The target is a Fido domain-containing protein from Sordariomycetes.

Target sequence: MNAFSRSMHEFQLLSSISTYSLEHSPLRIMSSAAPCRFLTVAQVKRLHMRHIAKASPTQPAMLESAVNSPVNHEHYGQKDLFVLAGVLAEKIALDHSYQDGNKRTALYAADMFLKMNGHQLQKRTNGESEAEFNEELSDAHVLVATRRWTPEDLGNYYRSIAEALVKNQED

Starting nanobody, numbered sequentially: EVQLVESGGGLVQPGGSLRLSCAASGGTFRIYPTGWFRQAPGKEREFVAAIDPIRGETAYADSVKGRFTISADNSKNTAYLQMNSLKPEDTAVYYCAKDGPDGGVDWGQGTLVTVSS

Modelled complex:
Amino acid sequence: MNAFSRSMHEFQLLSSISTYSLEHSPLRIMSSAAPCRFLTVAQVKRLHMRHIAKASPTQPAMLESAVNSPVNHEHYGQKDLFVLAGVLAEKIALDHSYQDGNKRTALYAADMFLKMNGHQLQKRTNGESEAEFNEELSDAHVLVATRRWTPEDLGNYYRSIAEALVKNQED
Amino acid sequence: EVQLVESGGGLVQPGGSLRLSCAASGGTFRIYPTGWFRQAPGKEREFVAAIDPIRGETAYADSVKGRFTISADNSKNTAYLQMNSLKPEDTAVYYCAKDGPDGGVDWGQGTLVTVSS
Repeated sequence: MNAFSRSMHEFQLLSSISTYSLEHSPLRIMSSAAPCRFLTVAQVKRLHMRHIAKASPTQPAMLESAVNSPVNHEHYGQKDLFVLAGVLAEKIALDHSYQDGNKRTALYAADMFLKMNGHQLQKRTNGESEAEFNEELSDAHVLVATRRWTPEDLGNYYRSIAEALVKNQED
Repeated sequence: EVQLVESGGGLVQPGGSLRLSCAASGGTFRIYPTGWFRQAPGKEREFVAAIDPIRGETAYADSVKGRFTISADNSKNTAYLQMNSLKPEDTAVYYCAKDGPDGGVDWGQGTLVTVSS
């Protein structure tokens, strides 16, 4: 360890926020007027094949468990669509259902889940380049996959980049 | 891997105000928390304020609560510390800090704030 090593490695900012009183309580509840629509295992497999690789899951039982996880959370009272999307993405990313591409599969699955339920993740905000936005998405999924974020944190991130889909077909 | 550059320090009289800036480059700004720490001569570095844009949360040390305000402008990759009602005991080198993707904390080089007549 050199003399320029900062002894502050144990002081993460998230830890500092937890230590001191919170001054803000964000609005976290997004209720749905319609029943929540969930992905199937077949849909997630199709997303992986289409966007990543023509490969079967190396651990199919883990994929099935990941796909069912948001269903179970909703059954036990979780009604926030973005938190449910975060749960789905976390489980796909962590369960290593595939040899490769689990984080990207998690992103595509969360995106499809939200679209099925009236929201779009691909909104870019703040004038970012495409490369910067893609890096941000990658980092967000790494944070949940390394357990630095909870599924709720990932859900809040999705909410911050989401738009409601326009469904005014009667105009 | 993130580079942080603080600015806005200087000499100010008691009761005055300063705004510190922390410009980030070389990484993603908006999803990682940003904070400020300070170190007075002969003292340990202490927490001042932090902002987590994803959770919508801020935190402040008791010694600065009500006088200092942390904010962020994601379009400029910059965090700000507005310091009002400054006191001589606020004299310190102020460091910007940011959580990184590798689990560590990146630090700026610091900016000196002197509160004195």

All structures and binding effects here are computed estimates that await experimental confirmation.

Problem: Binder I51 grazes target I17, while R55, also in CDR2, forms a salt bridge with target D153. Is the I51W/R55L candidate a tighter or looser binder than the starting baseline?

Solution: Much looser, by prediction, and it has no reliable placement on the target. Leucine cannot pair with an acid, and tryptophan may crowd the nanobody's own fold, so either could be responsible. The baseline stays.

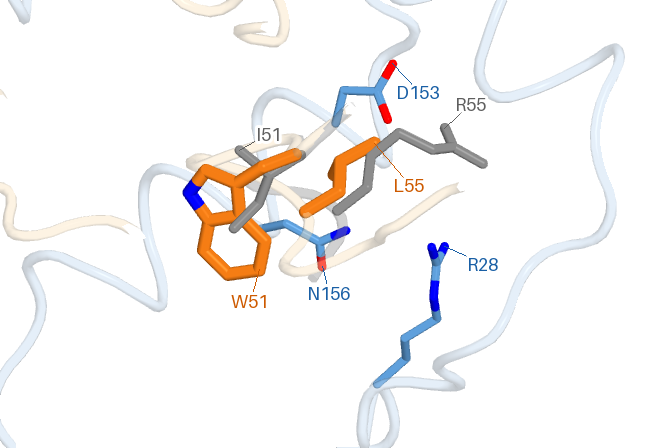
R55L and I51W laid onto the earlier pose near target R28, D153 and N156, with old side chains gray, new ones orange and target residues blue. Only one of the repeated predictions is pictured each time, with dashes for its possible hydrogen bonds; some don't hold up in repeat predictions, and the text doesn't count them.

Problem: Binder Y32 hydrogen-bonds to target D139 and rests against L143. Binder A59 touches target I17, as I51 does faintly. Will the target be bound less tightly after Y32I, I51M and A59R?

Solution: Yes, far less tightly in the prediction, and the candidate is dropped. Its binding geometry is uncertain, but isoleucine lacks the hydroxyl that suits D139, and arginine may be too large for alanine's nonpolar spot.

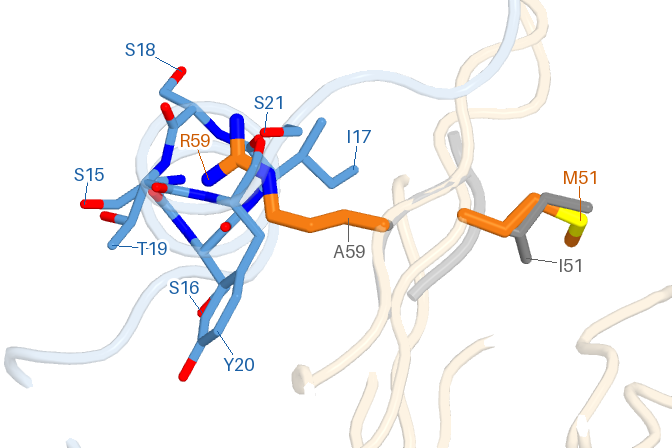
A59R and I51M overlaid on the earlier pose beside target S15 through S21.

Problem: Binder R30 in CDR1 forms a salt bridge with target E136 and a hydrogen bond with T125. V105 in CDR3 skims target M8, F11 and Q12. Is R30W with V105I a gain, a loss or a wash?

Solution: A large predicted loss, leaving the baseline unchanged. No dependable complex emerges. Removing the positive charge beside E136 seems a likelier cause than the conservative V105I, though the two are not separated.

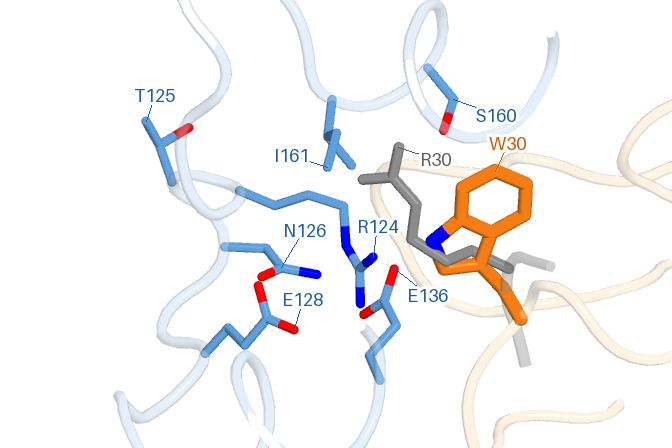
R30W near target R124, T125, E128 and E136.

Problem: Binder I31 nestles among target E136, D139, W149 and Y157. The backbone of binder G100 hydrogen-bonds to target R148, which D102 only brushes. What word describes the binding consequence of I31R, G100T and D102L?

Solution: Decline is the prediction, so none is kept. The new contacts cannot be trusted. Despite the nearby acids, position 31 may need a compact hydrophobe against the aromatic rings more than a long, charged arginine.

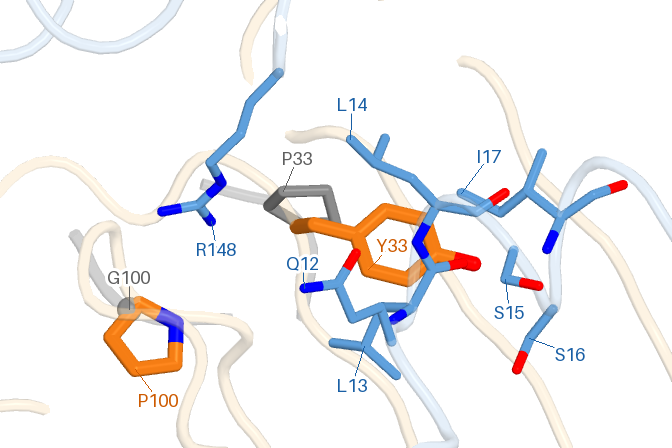
I31R placed on the earlier pose among target E136, D139, A140 and Y157.

Problem: Binder T28 touches target E135 and E136 and hydrogen-bonds to D139. Binder P101 makes a backbone hydrogen bond to target R148, with D102 at the margin. Would a T28S/P101L/D102S candidate lose grip?

Solution: No, its grip is predicted to tighten, and it becomes the baseline. L101 keeps the backbone bond and reaches target V142 and L143, while S28 retains only E136 and S102 has no lasting contact. The binder shifts: D99 pairs with target R148, P33 leaves target L13 and L14, and F37 leaves L13. Leucine covering a hydrophobic helix patch plausibly helps, but its effect is not isolated.

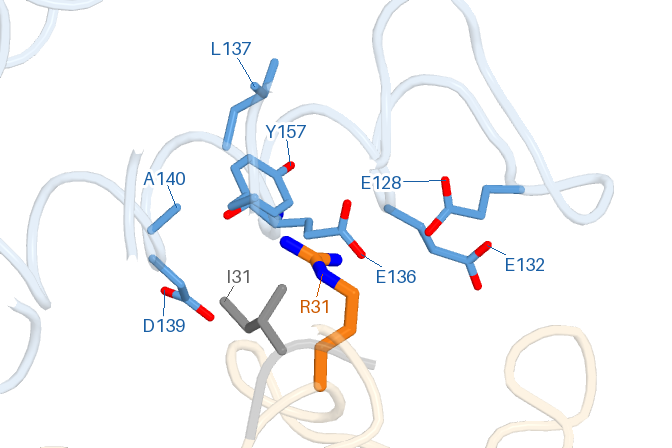
I31R is the substitution shown in the preceding close-up.



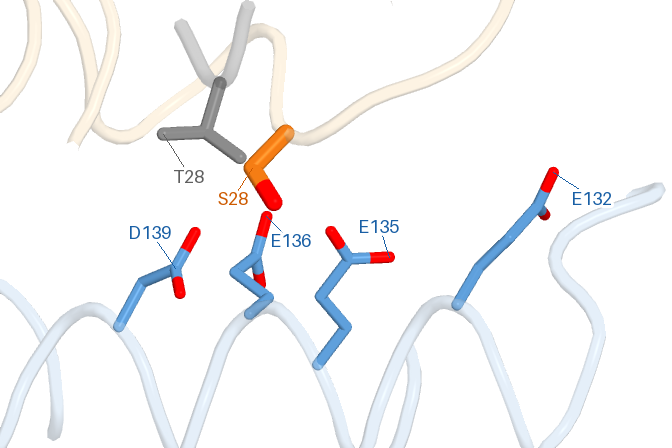
T28S beside target E132, E135, E136 and D139.

Problem: Binder R30 now pairs with target E128 and E136, Y32 still meets target D139 and L143, and binder I51 has no regular partner. Does the R30L/Y32E/I51L candidate show enhanced affinity?

Solution: No, computed affinity is greatly diminished, with no credible binding mode, and the baseline holds. Removing a positive charge and adding a negative one probably suits this acidic surface poorly.

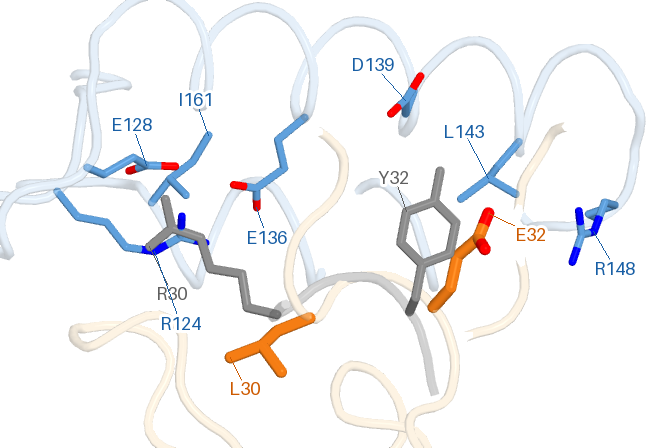
R30L and Y32E with target E128, E136, D139 and L143.

Problem: Binder I31 and I54 share target W149 and Y157, with I31 also touching E136 and D139, and I54 touching D153. Binder P33 lies against target M8. Do I31F, P33G and I54R make binding tighter or looser?

Solution: Far looser, as modelled, so all are discarded. The complex is unresolved. Larger side chains may not fit where the isoleucines sit, and glycine may make CDR1 too flexible.

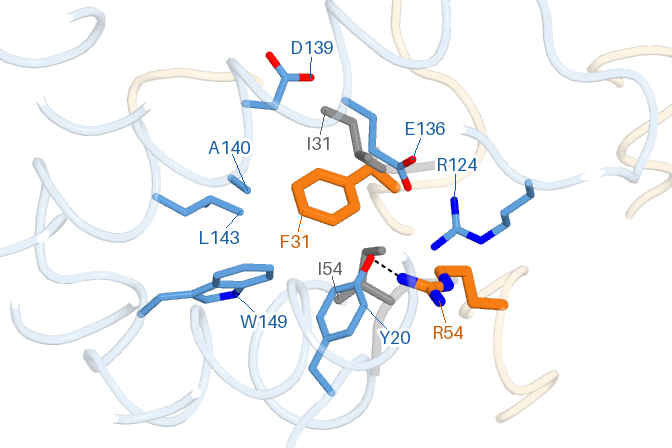
I31F and I54R near target E136, D139, L143 and W149.

Problem: In CDR3, D99 forms a salt bridge with target R148, which G100 now hardly reaches. Will the target be held less tightly after D99T and G100N?

Solution: No, more tightly according to the prediction, and both join the baseline. In a shifted pose, binder T99 and A97 meet target F11, while the N100 backbone hydrogen-bonds to R148. Threonine's methyl group may suit the aromatic ring, and the new contacts together apparently outweigh the salt bridge.

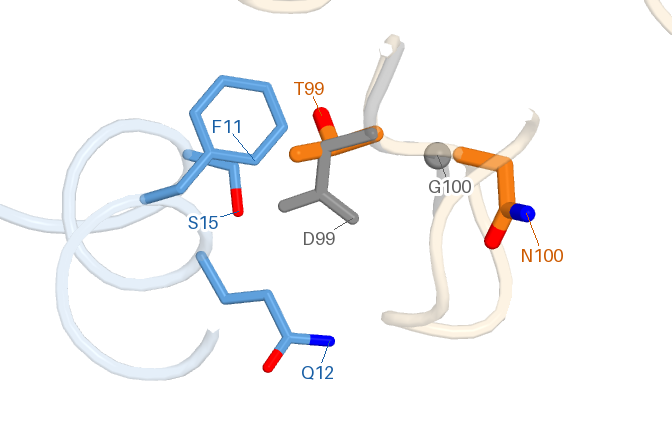
D99T and G100N near target F11, Q12 and S15, with the old binder laid onto the new pose.

Problem: Binder R55 pairs with target D153, and T99 leans on target F11. Gain, loss or wash for R55E with T99Q?

Solution: A large computed loss, and neither is retained. E55 hydrogen-bonds to target N156 but puts its negative charge near D153. Q99 still touches F11, yet the binder moves, losing its R30 bridge to target E128, its I54 contact with D153 and its A97 contact with F11. Charge repulsion is a likely contributor.

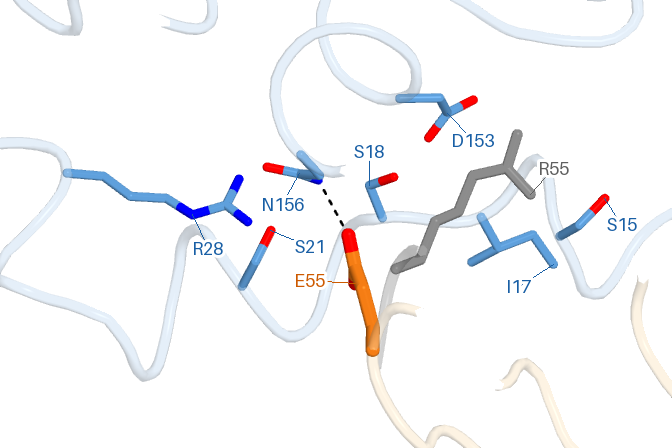
R55E near target R28, D153 and N156.

Problem: Binder Y32 engages target D139 and L143, I54 meets target W149, D153 and Y157, and V105 covers target M8, F11 and Q12. What follows from Y32L, I54L and V105D?

Solution: Decline, in predicted binding, so the baseline stands. L32 keeps only L143, L54 trades D153 for N156, and D105 turns to target N2, F4 and S5. The shifted binder gains some CDR1 contacts, but its F37 and A97 leave F11. Losing the tyrosine's hydrogen bond and putting charge on a hydrophobic patch may both cost.

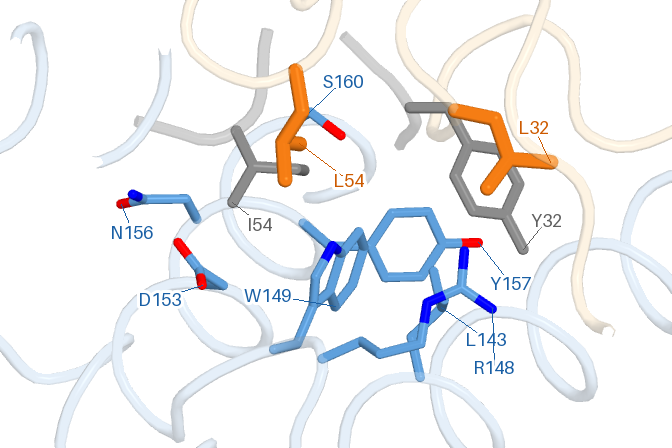
I54L and Y32L among target L143, W149, D153, N156 and Y157.

Problem: Binder T99 contacts target F11, which G35 just grazes. Binder L101 lies against target D139, V142 and L143 and bonds through its backbone to R148. Would G35A, T99G and L101G loosen the grip?

Solution: Yes, the expected grip loosens greatly, and the candidate is set aside. A35 reaches F11, but G99 scarcely does, G101 disengages, and binder N100 loses its bond to R148. The glycines probably remove useful nonpolar surface and slacken CDR3.

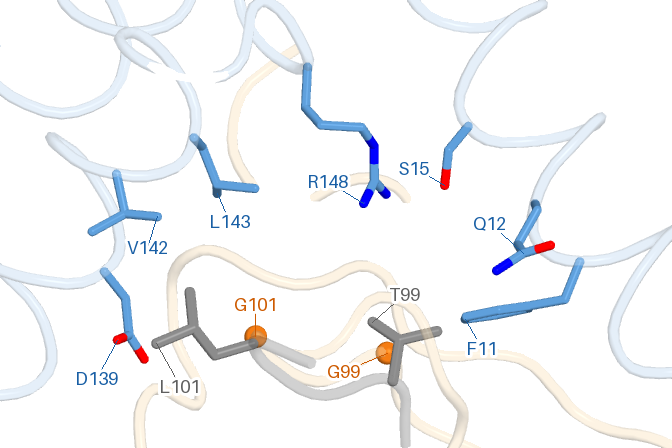
L101G and T99G with target F11, D139, V142, L143 and R148.

Problem: Binder I31 sits among target E136, D139, W149 and Y157, Y32 hydrogen-bonds to D139, and T58 brushes target S21. Do I31T, Y32W and T58S enhance affinity over the baseline?

Solution: No, predicted affinity falls sharply, and nothing carries forward. No convincing arrangement is found. Threonine may underfill the aromatic site, while tryptophan may fail to reproduce tyrosine's hydrogen-bond geometry.

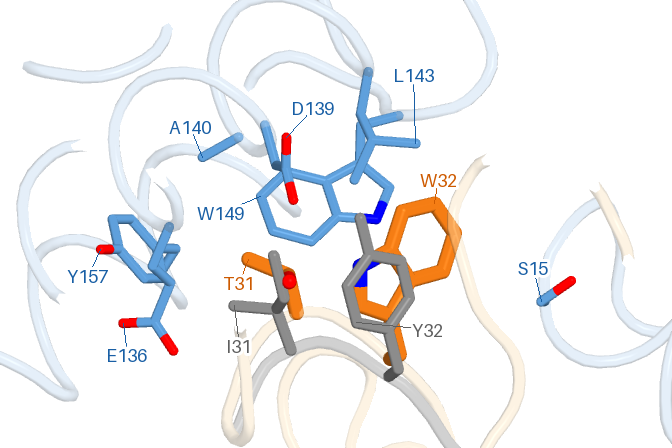
I31T and Y32W near target D139, L143, W149 and Y157.

Problem: Binder D52 lightly touches target L14, T99 rests on target F11, and the N100 backbone bonds to target R148. Is the D52P/T99N/N100E candidate tighter or looser?

Solution: Much looser in the computation, so the baseline remains. N99 keeps F11 and adds hydrogen bonds to its backbone and to target S15. However, P52 has no stable partner, E100 hardly meets R148, and binder Y32 loses its packing against target D139. The new polar bonds apparently cannot compensate, and an acid placed near an arginine need not form a salt bridge.

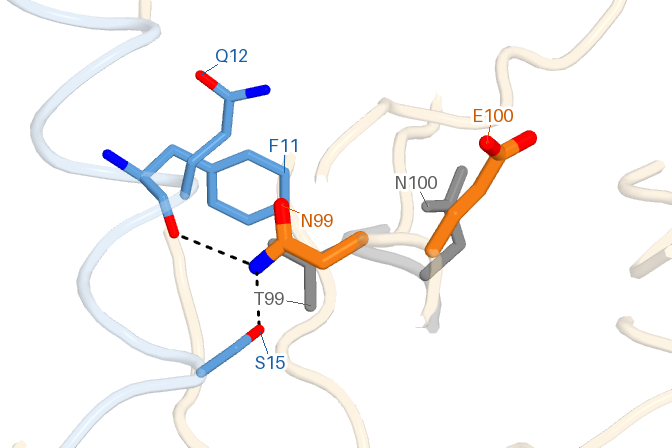
T99N and N100E with target F11, Q12 and S15.

Problem: Binder T34 and T58 make glancing contact with target F11 and S21 respectively, while binder P53 has no consistent partner. Which word sums up T34A, P53Q and T58I?

Solution: Improvement, in predicted binding, and the candidate becomes the baseline. A34 and Q53 remain largely uninvolved, but I58 forms a backbone-to-backbone hydrogen bond with target E23. The pose adjusts so that binder S28 hydrogen-bonds to target E136 and R30 reaches target Y157 and I161. The new side chains' own contacts do not explain the gain; a change in loop shape might.

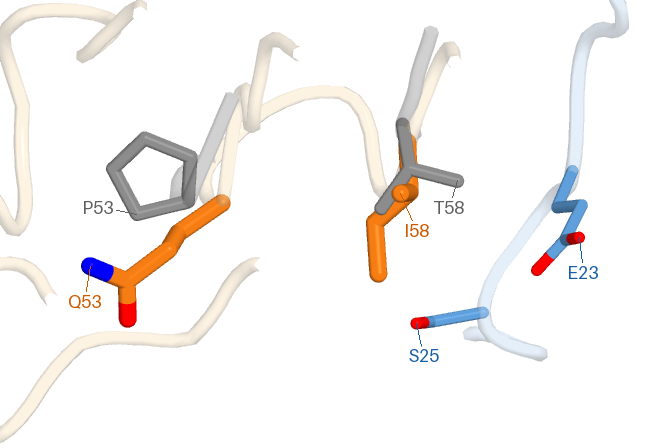
T58I and P53Q beside target E23 and S25.

This candidate is the best overall and is predicted to bind far better than the start. It carries T28S, T34A, P53Q, T58I, D99T, G100N, P101L and D102S.

Final sequence: EVQLVESGGGLVQPGGSLRLSCAASGGSFRIYPAGWFRQAPGKEREFVAAIDQIRGEIAYADSVKGRFTISADNSKNTAYLQMNSLKPEDTAVYYCAKTNLSGGVDWGQGTLVTVSS

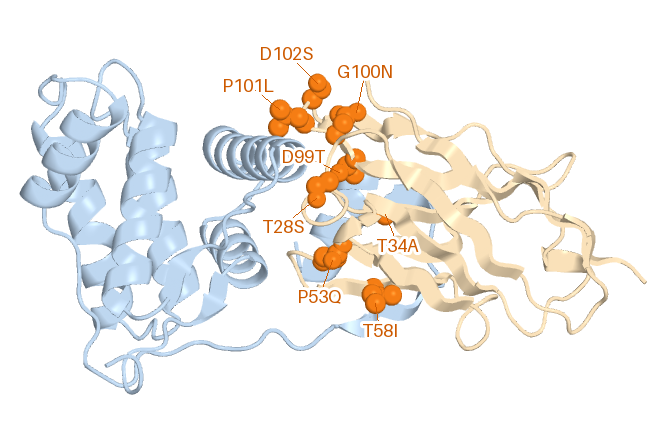
The final complex, with the target pale blue, the binder pale orange and side chains that differ from the start as orange spheres.

Because substitutions come in groups, the preferences at single positions are inferences. The predictions favor positive side chains at binder positions 30 and 55, facing target E136 and D153. They favor isoleucines at 31 and 54 against target W149 and Y157, tyrosine at 32 for target D139 and L143, and leucine at 101 over target V142 and L143. Compact T99 joins binder P33, F37, A50 and V105 around target F11. Backbone hydrogen bonds complete the interface, from binder 100 and 101 to target R148, and from binder 56, 58 and 60 to target S25, E23 and S21.

The predictions disfavor acids facing the target's acids or its F11 patch, bulkier or more polar replacements for the isoleucines at 31 and 54, and glycines in place of side chains that make contact.